An aspartate set among arginines and lysines is the most distinctive feature of this site. It belongs to the transcriptional repressor of the fructose operon, a DeoR-family protein from Pseudomonadota, and the sequence shown may be only one of its domains. The binder is an antibody Fv, with chains VH and VL. Structures and binding outcomes alike were computed by a model; nothing was measured in the laboratory.

Target: MAEYFIRQFNVDKLILNAASIDVDRGLICTSSPVNASVARAMIDVSNRVIVVADHSKFTKSSLSVITRIEDVGVIVTDAGARGIIETVPEKLRKKFVIAH

Starting design: VH: EVQLQQSGAELVKAGASVKLSCPASGLTYTSFLMHWVKQRPEQGLEWIGRIYSTNGDIKFDPKFQGKATITADTSSNTAYLQLSSLTSEDTAVYYCARGINRSLKYWGQGTTLTVSS VL: DIQMTQSSSSFSVSLGDRVTITCKATEDIKGYLAWYQQKPGSAPRLLISGASDLETGVPSRFSGSGSGKDYTLSITSLQTEDVATYYCQQGRSSPWTFGGGTKLEIK

The two are predicted to dock like this:
């Protein structure tokens, strides 16, 4: 099982590509339950989690929840996401970083 | 949102066993990683072990091997700590805590166990 | 096992002070270091993970730093609600271990 294998490792930084980020529900999602389970195992063994998603990923949640925005370190996105980031609760806004 | 509602205080005689429960609510998914931590007065925090609920994978601090048994029930999102052959050294507060990023982010309120002679 | 040492068991502090609490590991723990606050009668509260990552909802006057074996928790402009016991914890290797705690007391 990939999940079992992953839990044997130490990971300093995990770079996680999200299929969607649902800011209204505060969720980071992927396309399938298997991918979500693997991603959660990688998060569990990681020291830091960095989520990467362009502005097109800020949509309603997909089928499978990986984790909550509150539980990741930082979300790196592009300038197209500025308007959506302004809608995020103030204490969570610091998690978002616009890359150039 | 994540809440760990630990079972109530226990007063138990030496030599007996006790099973402490940690039901979790507010989880956004069905799997969980649960840790147990012991705190004796004036002695700080001791990690007992942890369990992954999906496959039952367990690690213990070796000094608790044989003393502590950790189990989980995924249908109720509950982790359990059973302590056997109780002695006065087992008198403590026992916390469950949900692990994330090599840290303990969500903590139960603790269960006080008192072992009487 | 990796042992965690907090050299001071207590500090006498005044409101508004800058307070620095240190934690030393017996081996390089590569930044797998957490800090907790605990008040009497309550469970510990996670303040910092990954040596320096401040948890959501924790006031910005708290910060963490360090690498290798040596780590610090800093509190700038100490407030009354910061009077508590502080623990470090390594998550590098099993068994996870905690420091002995550092209690802040108002003088």
């Amino acid at each position: 099982m990939a999940e079992y294998f992953i839990r044997q490792f130490n990971v300093d930084k995990l770079i996680l590509n999200a299929a969607s980020i649902d800011v209204d529900r505060g969720l980071i999602c992927t396309s399938s339950p298997v991918n979500a389970s693997v991603a959660r195992a990688m998060i569990d063994v990681s020291n830091r989690v960095i989520v990467v998603a362009d502005h097109s990923k800020f949509t309603k949640s997909s089928l499978s929840v990986i984790t909550r925005i509150e539980d990741v370190g930082v979300i790196v996105t592009d300038a197209g996401a500025r308007g959506i980031i302004e809608t995020v609760p103030e204490k969570l806004r610091k998690k978002f970083v616009i890359a150039h | 949102e994540v809440q760990l509602q630990q079972s109530g205080a226990e007063l138990v005689k030496a030599g007996a066993s006790v099973k402490l429960s940690c039901p979790a609510s507010g989880l956004t998914y069905t799997s969980f990683l649960m840790h147990w931590v012991k705190q004796r007065p004036e002695q700080g925090l001791e990690w007992i072990g942890r369990i992954y609920s999906t496959n039952g994978d367990i690690k213990f601090d070796p000094k608790f091997q044989g003393k502590a048994t950790i189990t989980a029930d995924t249908s109720s999102n509950t982790a359990y700590l059973q302590l056997s052959s109780l002695t006065s050294e087992d008198t403590a507060v026992y916390y469950c805590a949900r692990g994330i990023n090599r840290s303990l982010k969500y903590w139960g309120q603790g269960t006080t166990l008192t072992v009487s002679s | 096992d990796i042992q965690m040492t907090q050299s001071s068991s207590s500090f006498s502090v005044s409101l508004g002070d800058r307070v620095t609490i240190t934690c030393k590991a017996t081996e390089d723990i590569k930044g797998y270091l957490a800090w907790y606050q605990q008040k009497p009668g309550s469970a510990p509260r996670l303040l910092i993970s990954g040596a320096s990552d401040l948890e959501t909802g924790v006031p910005s006057r708290f910060s963490g730093s360090g690498s290798g074996k040596d780590y610090t928790l800093s509190i700038t402009s100490l407030q009354t609600e910061d009077v508590a016991t502080y623990y470090c914890q390594q998550g590098r290797s099993s068994p996870w271990t905690f420091g002995g705690g550092t209690k802040l007391e108002i003088k």

Residues are numbered sequentially along each chain. The aspartate is target D71. In the starting model, three residues of CDR-H3, the third VH loop, met it: I100 packed against it, K105 formed a salt bridge with it, and Y106 hydrogen-bonded to it. VH R102 reached N10 and the backbone of F9, while VL Y32 lay over N10 and N47. Each variant below was compared with the working design, the best found up to that point.

### VL T56R

T56R in VL appeared detrimental to binding, by prediction, and was not kept. T56 sits in CDR-L2, where it packed on target E70 and K91. The arginine that replaced it had no reliably modelled position. A likely reason is that its positive charge was poorly suited to a place beside K91.

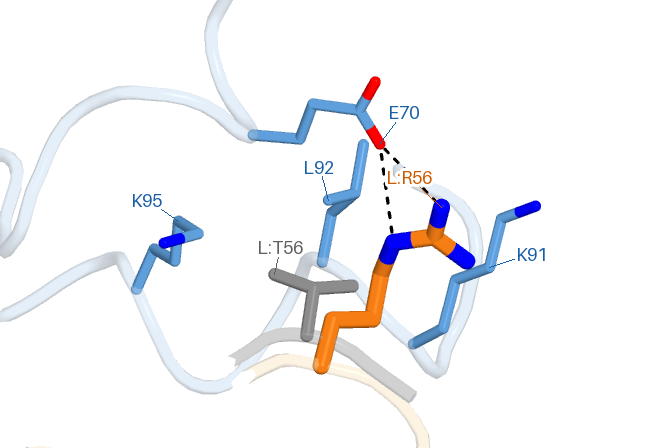
VL T56R, with the old side chain in gray, the new one in orange and target residues E70, K91, L92 and K95 in blue. Here and below, any dashes link polar atoms that lie close in one sampled model; a bond that most other predictions lack is treated as absent in the text.

### VH Y52S

In our computational screen, Y52S in VH was predicted to leave binding about unchanged, so the working design stayed as it was. Y52, in CDR-H2, packed on target R7 and hydrogen-bonded to it. S52 made no steady contact with the target. Elsewhere, VH S31 gained a hydrogen bond to R40, and VL Y32 no longer packed on N10. The new bond to R40 may have offset part of what was lost at R7.

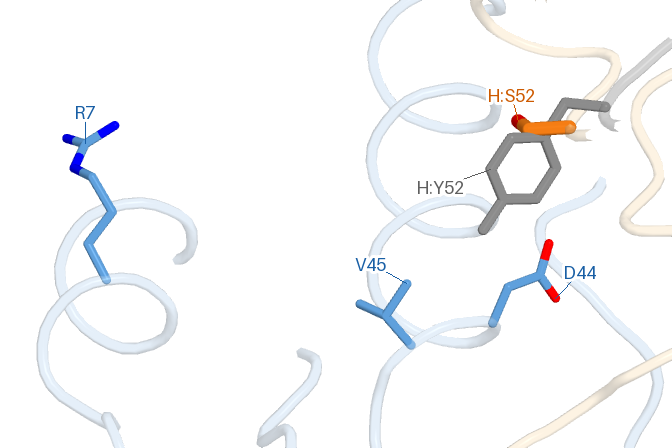
VH Y52S, with target residues R7, D44 and V45.

### VH Y29L/I100T

What the Y29L/I100T variant did to predicted binding, relative to the working design, was reduce it; neither edit was carried forward. Y29, in CDR-H1, had packed on target R40, and I100, in CDR-H3, on D71. Neither replacement settled into a dependable modelled position. Leucine lacks the aromatic ring that lay against R40, and threonine is smaller and more polar than isoleucine. Either change could have contributed, and the pair does not separate them.

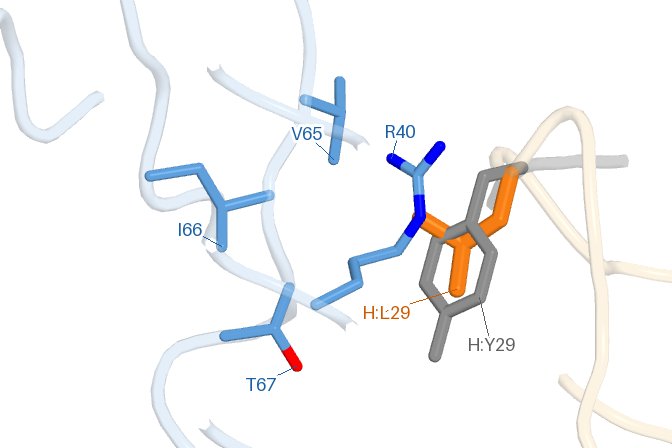
VH Y29L, with target residues R40, V65, I66 and T67.

### VH Y106Q/VL Y32R

As for VH Y106Q with VL Y32R, this variant was predicted to bind the target more loosely, and the working design was retained. VH Y106 had hydrogen-bonded to target R68 and D71. VL Y32, in CDR-L1, had packed on N10 and N47 and hydrogen-bonded to the backbone of V11 and D12. The model placed neither new side chain with confidence. Both edits removed an aromatic ring, which may have mattered, but their separate effects remain unknown.

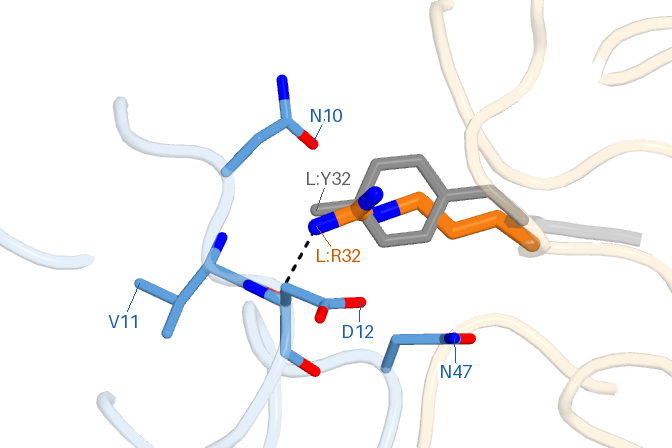
VL Y32R, with target residues N10, V11, D12 and N47.

### VH G99A

With G99A in VH, this binder was predicted to grip the target far better, and A99 entered the working design. Neither G99 nor A99 touched the target steadily. The changes lay elsewhere: VH R102 now packed on N10, VL Y32 hydrogen-bonded to D12, and VL R92 formed a salt bridge with D12, while VL D53 lost its packing on R48. Alanine is less flexible than glycine, so a steadier CDR-H3 is one possible explanation, though the contacts do not establish it.

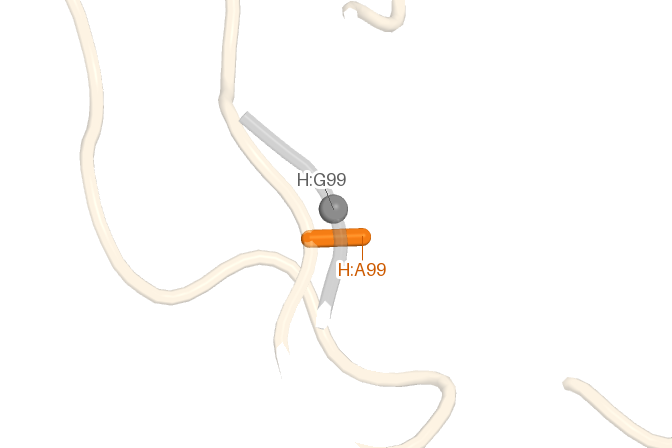
VH G99A, with no target residue close enough to be drawn.

### VH I100V/N101D

The predicted consequence of I100V/N101D in VH was greatly weakened binding, and both edits were dropped. I100 had packed on target D71. N101 had only slight contact with I43, S46, N47, V49 and D71. V100 and D101 were both left without a trustworthy modelled position. The new negative charge near D71 may have been unfavorable, but the shortened side chain at 100 could equally have contributed.

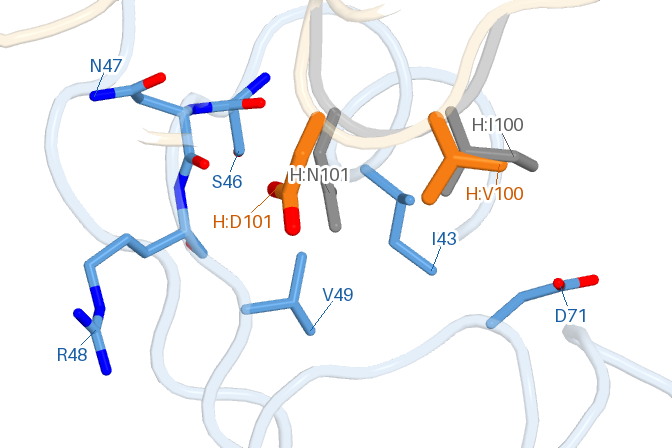
VH I100V/N101D laid onto the earlier design's pose, with target residues I43, S46, N47, R48, V49 and D71.

### VH N101Q

N101Q in VH appeared beneficial to binding in the model, and Q101 was carried forward. Where N101 had made only slight contacts, Q101 packed on target I43 and V49 and hydrogen-bonded to the backbone of N47. VH T28 also gained packing on V65, while R102 lost its packing on N10. Glutamine is longer than asparagine but equally neutral and polar, and the extra reach probably accounts for the new contacts.

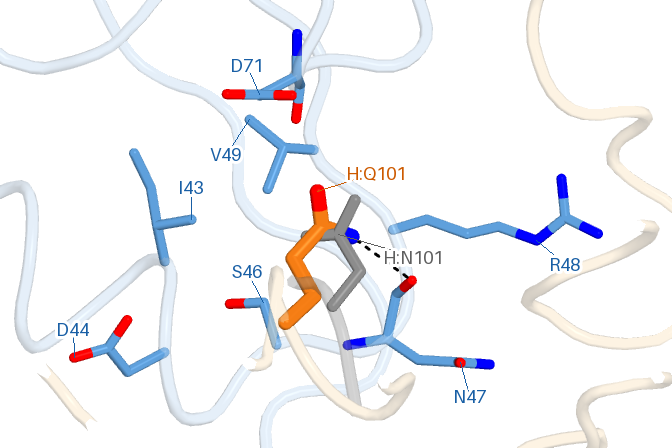
VH N101Q, with target residues I43, D44, S46, N47, R48, V49 and D71.

### VH I100F

In our computational screen, I100F in VH was predicted to weaken binding severely, so I100 was kept. F100 still packed on target D71, as I100 had. Its neighbor Q101 changed partners, however: it lost its packing on I43 and exchanged its hydrogen bond to the backbone of N47 for one to the backbone of V49. The bulkier phenylalanine may have displaced Q101.

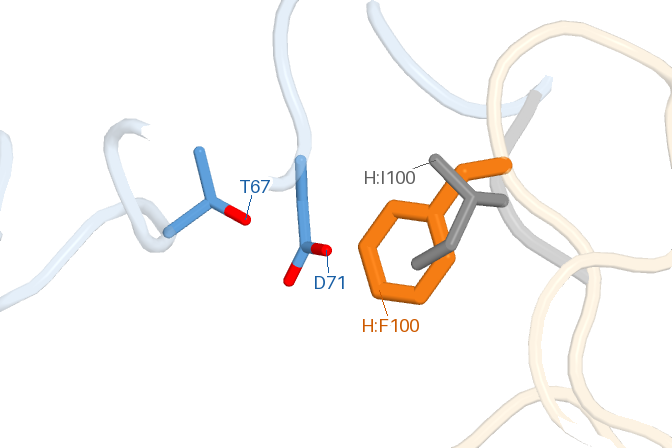
VH I100F, with target residues T67 and D71.

### VH I100L

What the I100L variant did to predicted binding, relative to the working design, was reduce it greatly, and I100 again stayed. The packing of I100 on target D71 gave way to a leucine whose position the model could not fix. Leucine matches isoleucine in size and greasiness, so neither property explains the loss. The difference in side-chain shape is the remaining candidate.

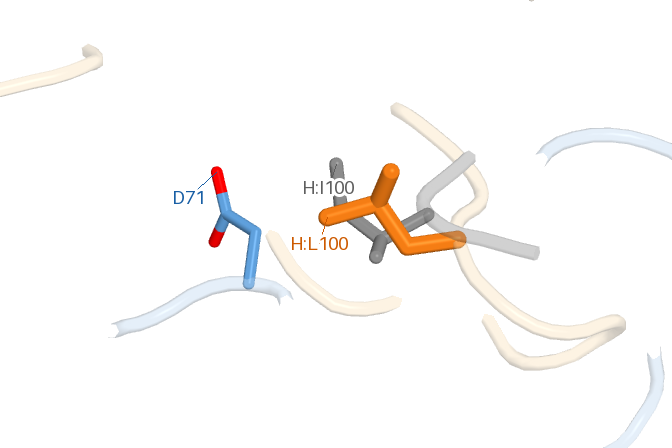
VH I100L, with target residue D71.

### VL Y32E

As for Y32E in VL, the variant was predicted to bind the target far more loosely and was not adopted. In the working design, Y32 packed on target D12 and N47, hydrogen-bonded to D12, and also hydrogen-bonded to the backbone of V11 and D12. E32 had no well-defined modelled position. A negative charge beside D12 would be expected to be repelled.

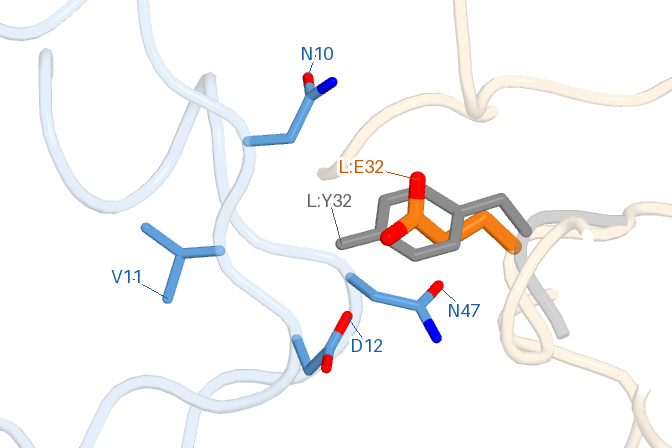
VL Y32E, with target residues N10, V11, D12 and N47.

### VL Y32D

With Y32D in VL, this binder was predicted to grip the target far worse, and Y32 remained in place. The same contacts with target V11, D12 and N47 were at stake, and the model again gave no clear placement for the new side chain. Aspartate is shorter than glutamate but carries the same charge, and it too lacks the ring that packed on N47. Either feature may explain the result.

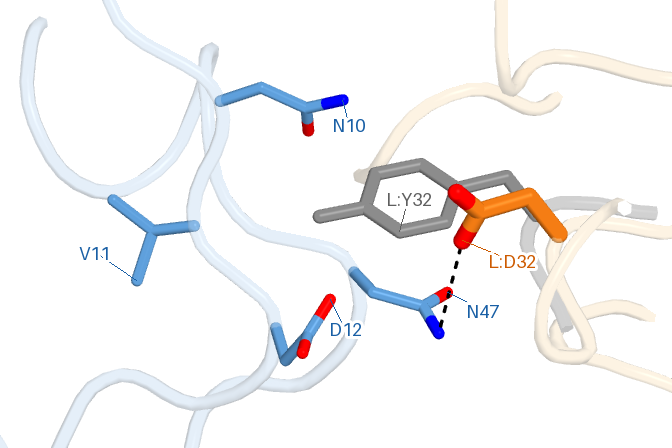
VL Y32D, with target residues N10, V11, D12 and N47.

### VL S52E

The modelled consequence of S52E in VL was essentially preserved binding, and the edit was not carried forward. S52, in CDR-L2, hydrogen-bonded to target R48, and E52 replaced that bond with a salt bridge. R48 was already paired with the neighboring acid, VL D53, so a second negative charge may have had little to add.

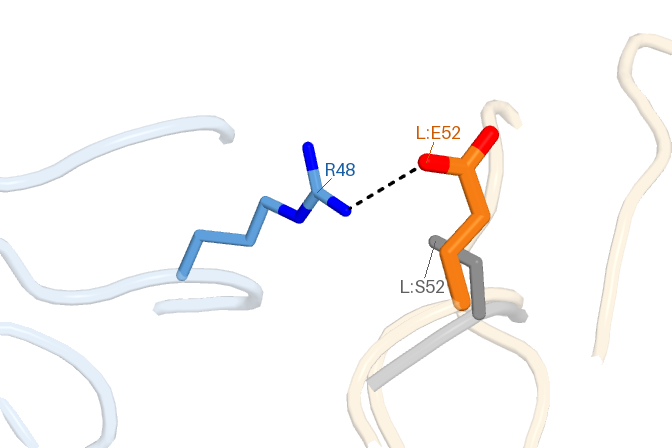
VL S52E, with target residue R48.

### VH T28V/VL S52L

VH T28V with VL S52L appeared beneficial to binding, by prediction, and both edits joined the working design. T28, in CDR-H1, had packed on target V65 and R68; V28 kept those contacts and added L27. VH Y29 also gained packing on I66. In VL, L52 gave up the hydrogen bond to R48 and made only slight contact there. Greasy valine suits L27 and V65, which may explain the gain, but the edits were not tested apart.

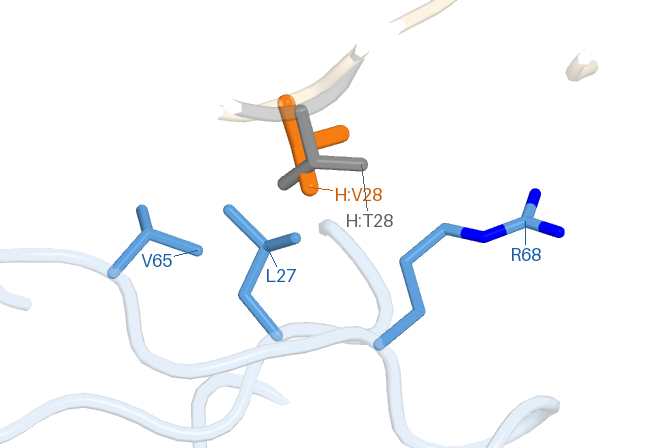
VH T28V, with target residues L27, V65 and R68.

### VH N55L

In our computational screen, N55L in VH was predicted to weaken binding, and N55 was retained. This CDR-H2 residue had only slight contact with target Y4. L55 packed on E3 instead, so the variant lost ground despite a fuller contact. A greasy side chain is a poor match for a charged glutamate, which may be why.

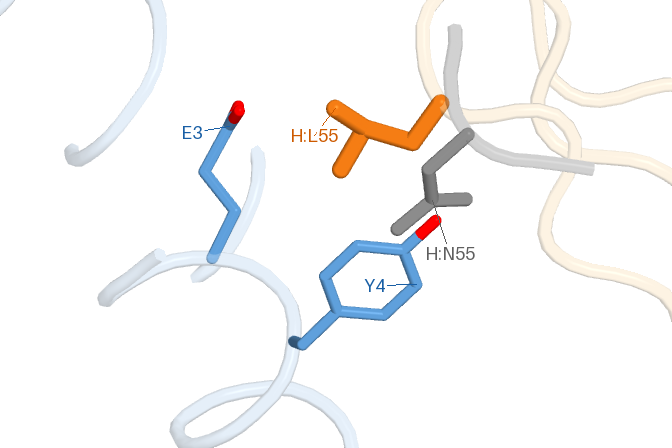
VH N55L, with target residues E3 and Y4.

### VH I100R/Y106W

What the I100R/Y106W variant did to predicted binding, relative to the working design, was reduce it greatly; neither edit was kept. R100 and W106 both still packed on target D71, but the hydrogen bonds from Y106 to R68 and D71 were gone. VH K105 also lost its salt bridge with D71 and its hydrogen bond to the backbone of E70. A second positive charge near K105 may have disturbed that pairing, though the effect of either edit alone is unknown.

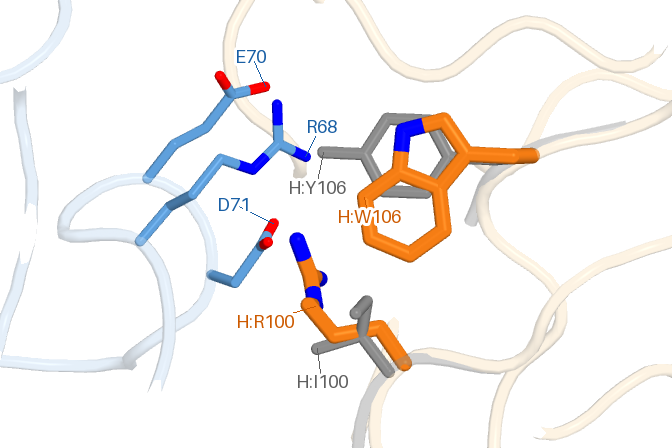
VH I100R/Y106W, with target residues R68, E70 and D71.

### VH S103R/VL Y32F

As for VH S103R with VL Y32F, this variant was predicted to bind the target more tightly, and both edits were carried forward. S103 had made no steady contact; R103 hydrogen-bonded to the backbone of target N47. F32 kept the packing on N47 but lost the other contacts of Y32, with N10, V11 and D12. VH Y52 gained packing on E3, while VH R102 lost a hydrogen bond to the backbone of V45 and VL R92 its salt bridge with D12. The new bond from R103 may have outweighed these losses, but the edits were not separated.

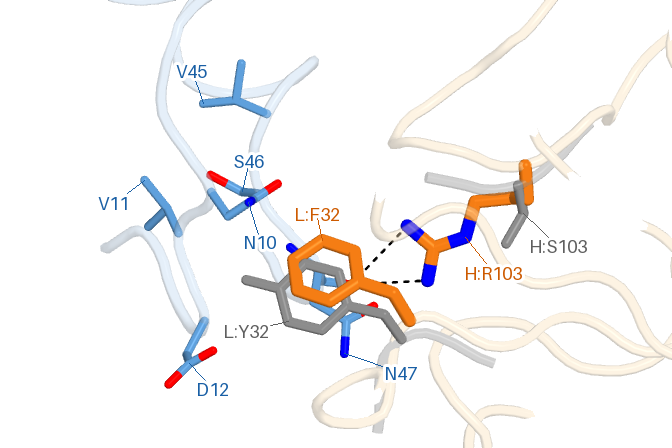
VH S103R/VL Y32F, with target residues N10, V11, D12, V45, S46 and N47.

### The final design

The last variant was the overall best, and was predicted to bind far better than the starting design. It carries T28V, G99A, N101Q and S103R in VH, and Y32F and S52L in VL.

Final design: VH: EVQLQQSGAELVKAGASVKLSCPASGLVYTSFLMHWVKQRPEQGLEWIGRIYSTNGDIKFDPKFQGKATITADTSSNTAYLQLSSLTSEDTAVYYCARAIQRRLKYWGQGTTLTVSS VL: DIQMTQSSSSFSVSLGDRVTITCKATEDIKGFLAWYQQKPGSAPRLLISGALDLETGVPSRFSGSGSGKDYTLSITSLQTEDVATYYCQQGRSSPWTFGGGTKLEIK

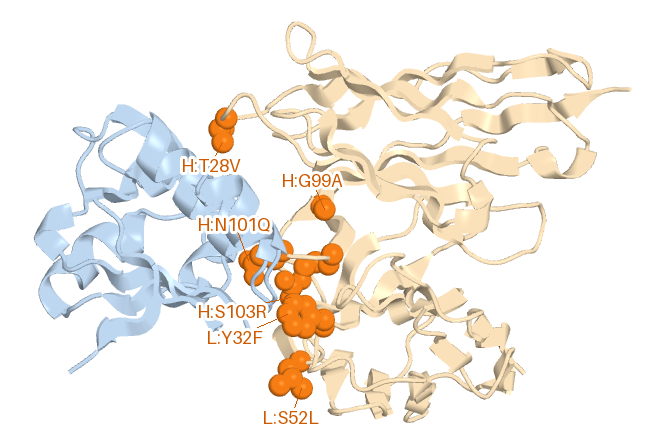
The whole final complex, with the target in pale blue, the binder in pale orange and the side chains that differ from the start as orange spheres.

### What this target wants from a binder

The predictions favor a CDR-H3 built around D71. Isoleucine at VH 100 is the clearest requirement: phenylalanine and leucine each failed alone, and valine, threonine and arginine failed in pairs. Next to it, the predictions favor a long, neutral, polar side chain at 101, where glutamine reached I43, V49 and the backbone of N47. K105 supplies the positive charge that D71 and E70 can use, although it was never varied. Tyrosine at 106 is best kept, with the caution that glutamine and tryptophan were tried there only alongside other edits. Alanine is favored at 99, for reasons the contacts leave open.

At VL 32 the predictions favor an aromatic ring over N47 and advise against acids beside D12. Phenylalanine was accepted there, but only together with R103, whose own benefit is likewise unisolated. Valine at VH 28 suits the greasy patch of L27 and V65, with the same reservation about its partner, L52. VL 52 itself seems tolerant. Arginine at VL 56, near K91, and leucine at VH 55, against E3, are best avoided. Serine at VH 52 cost little in the starting design, so the contact with R7 appears less critical than those around D71.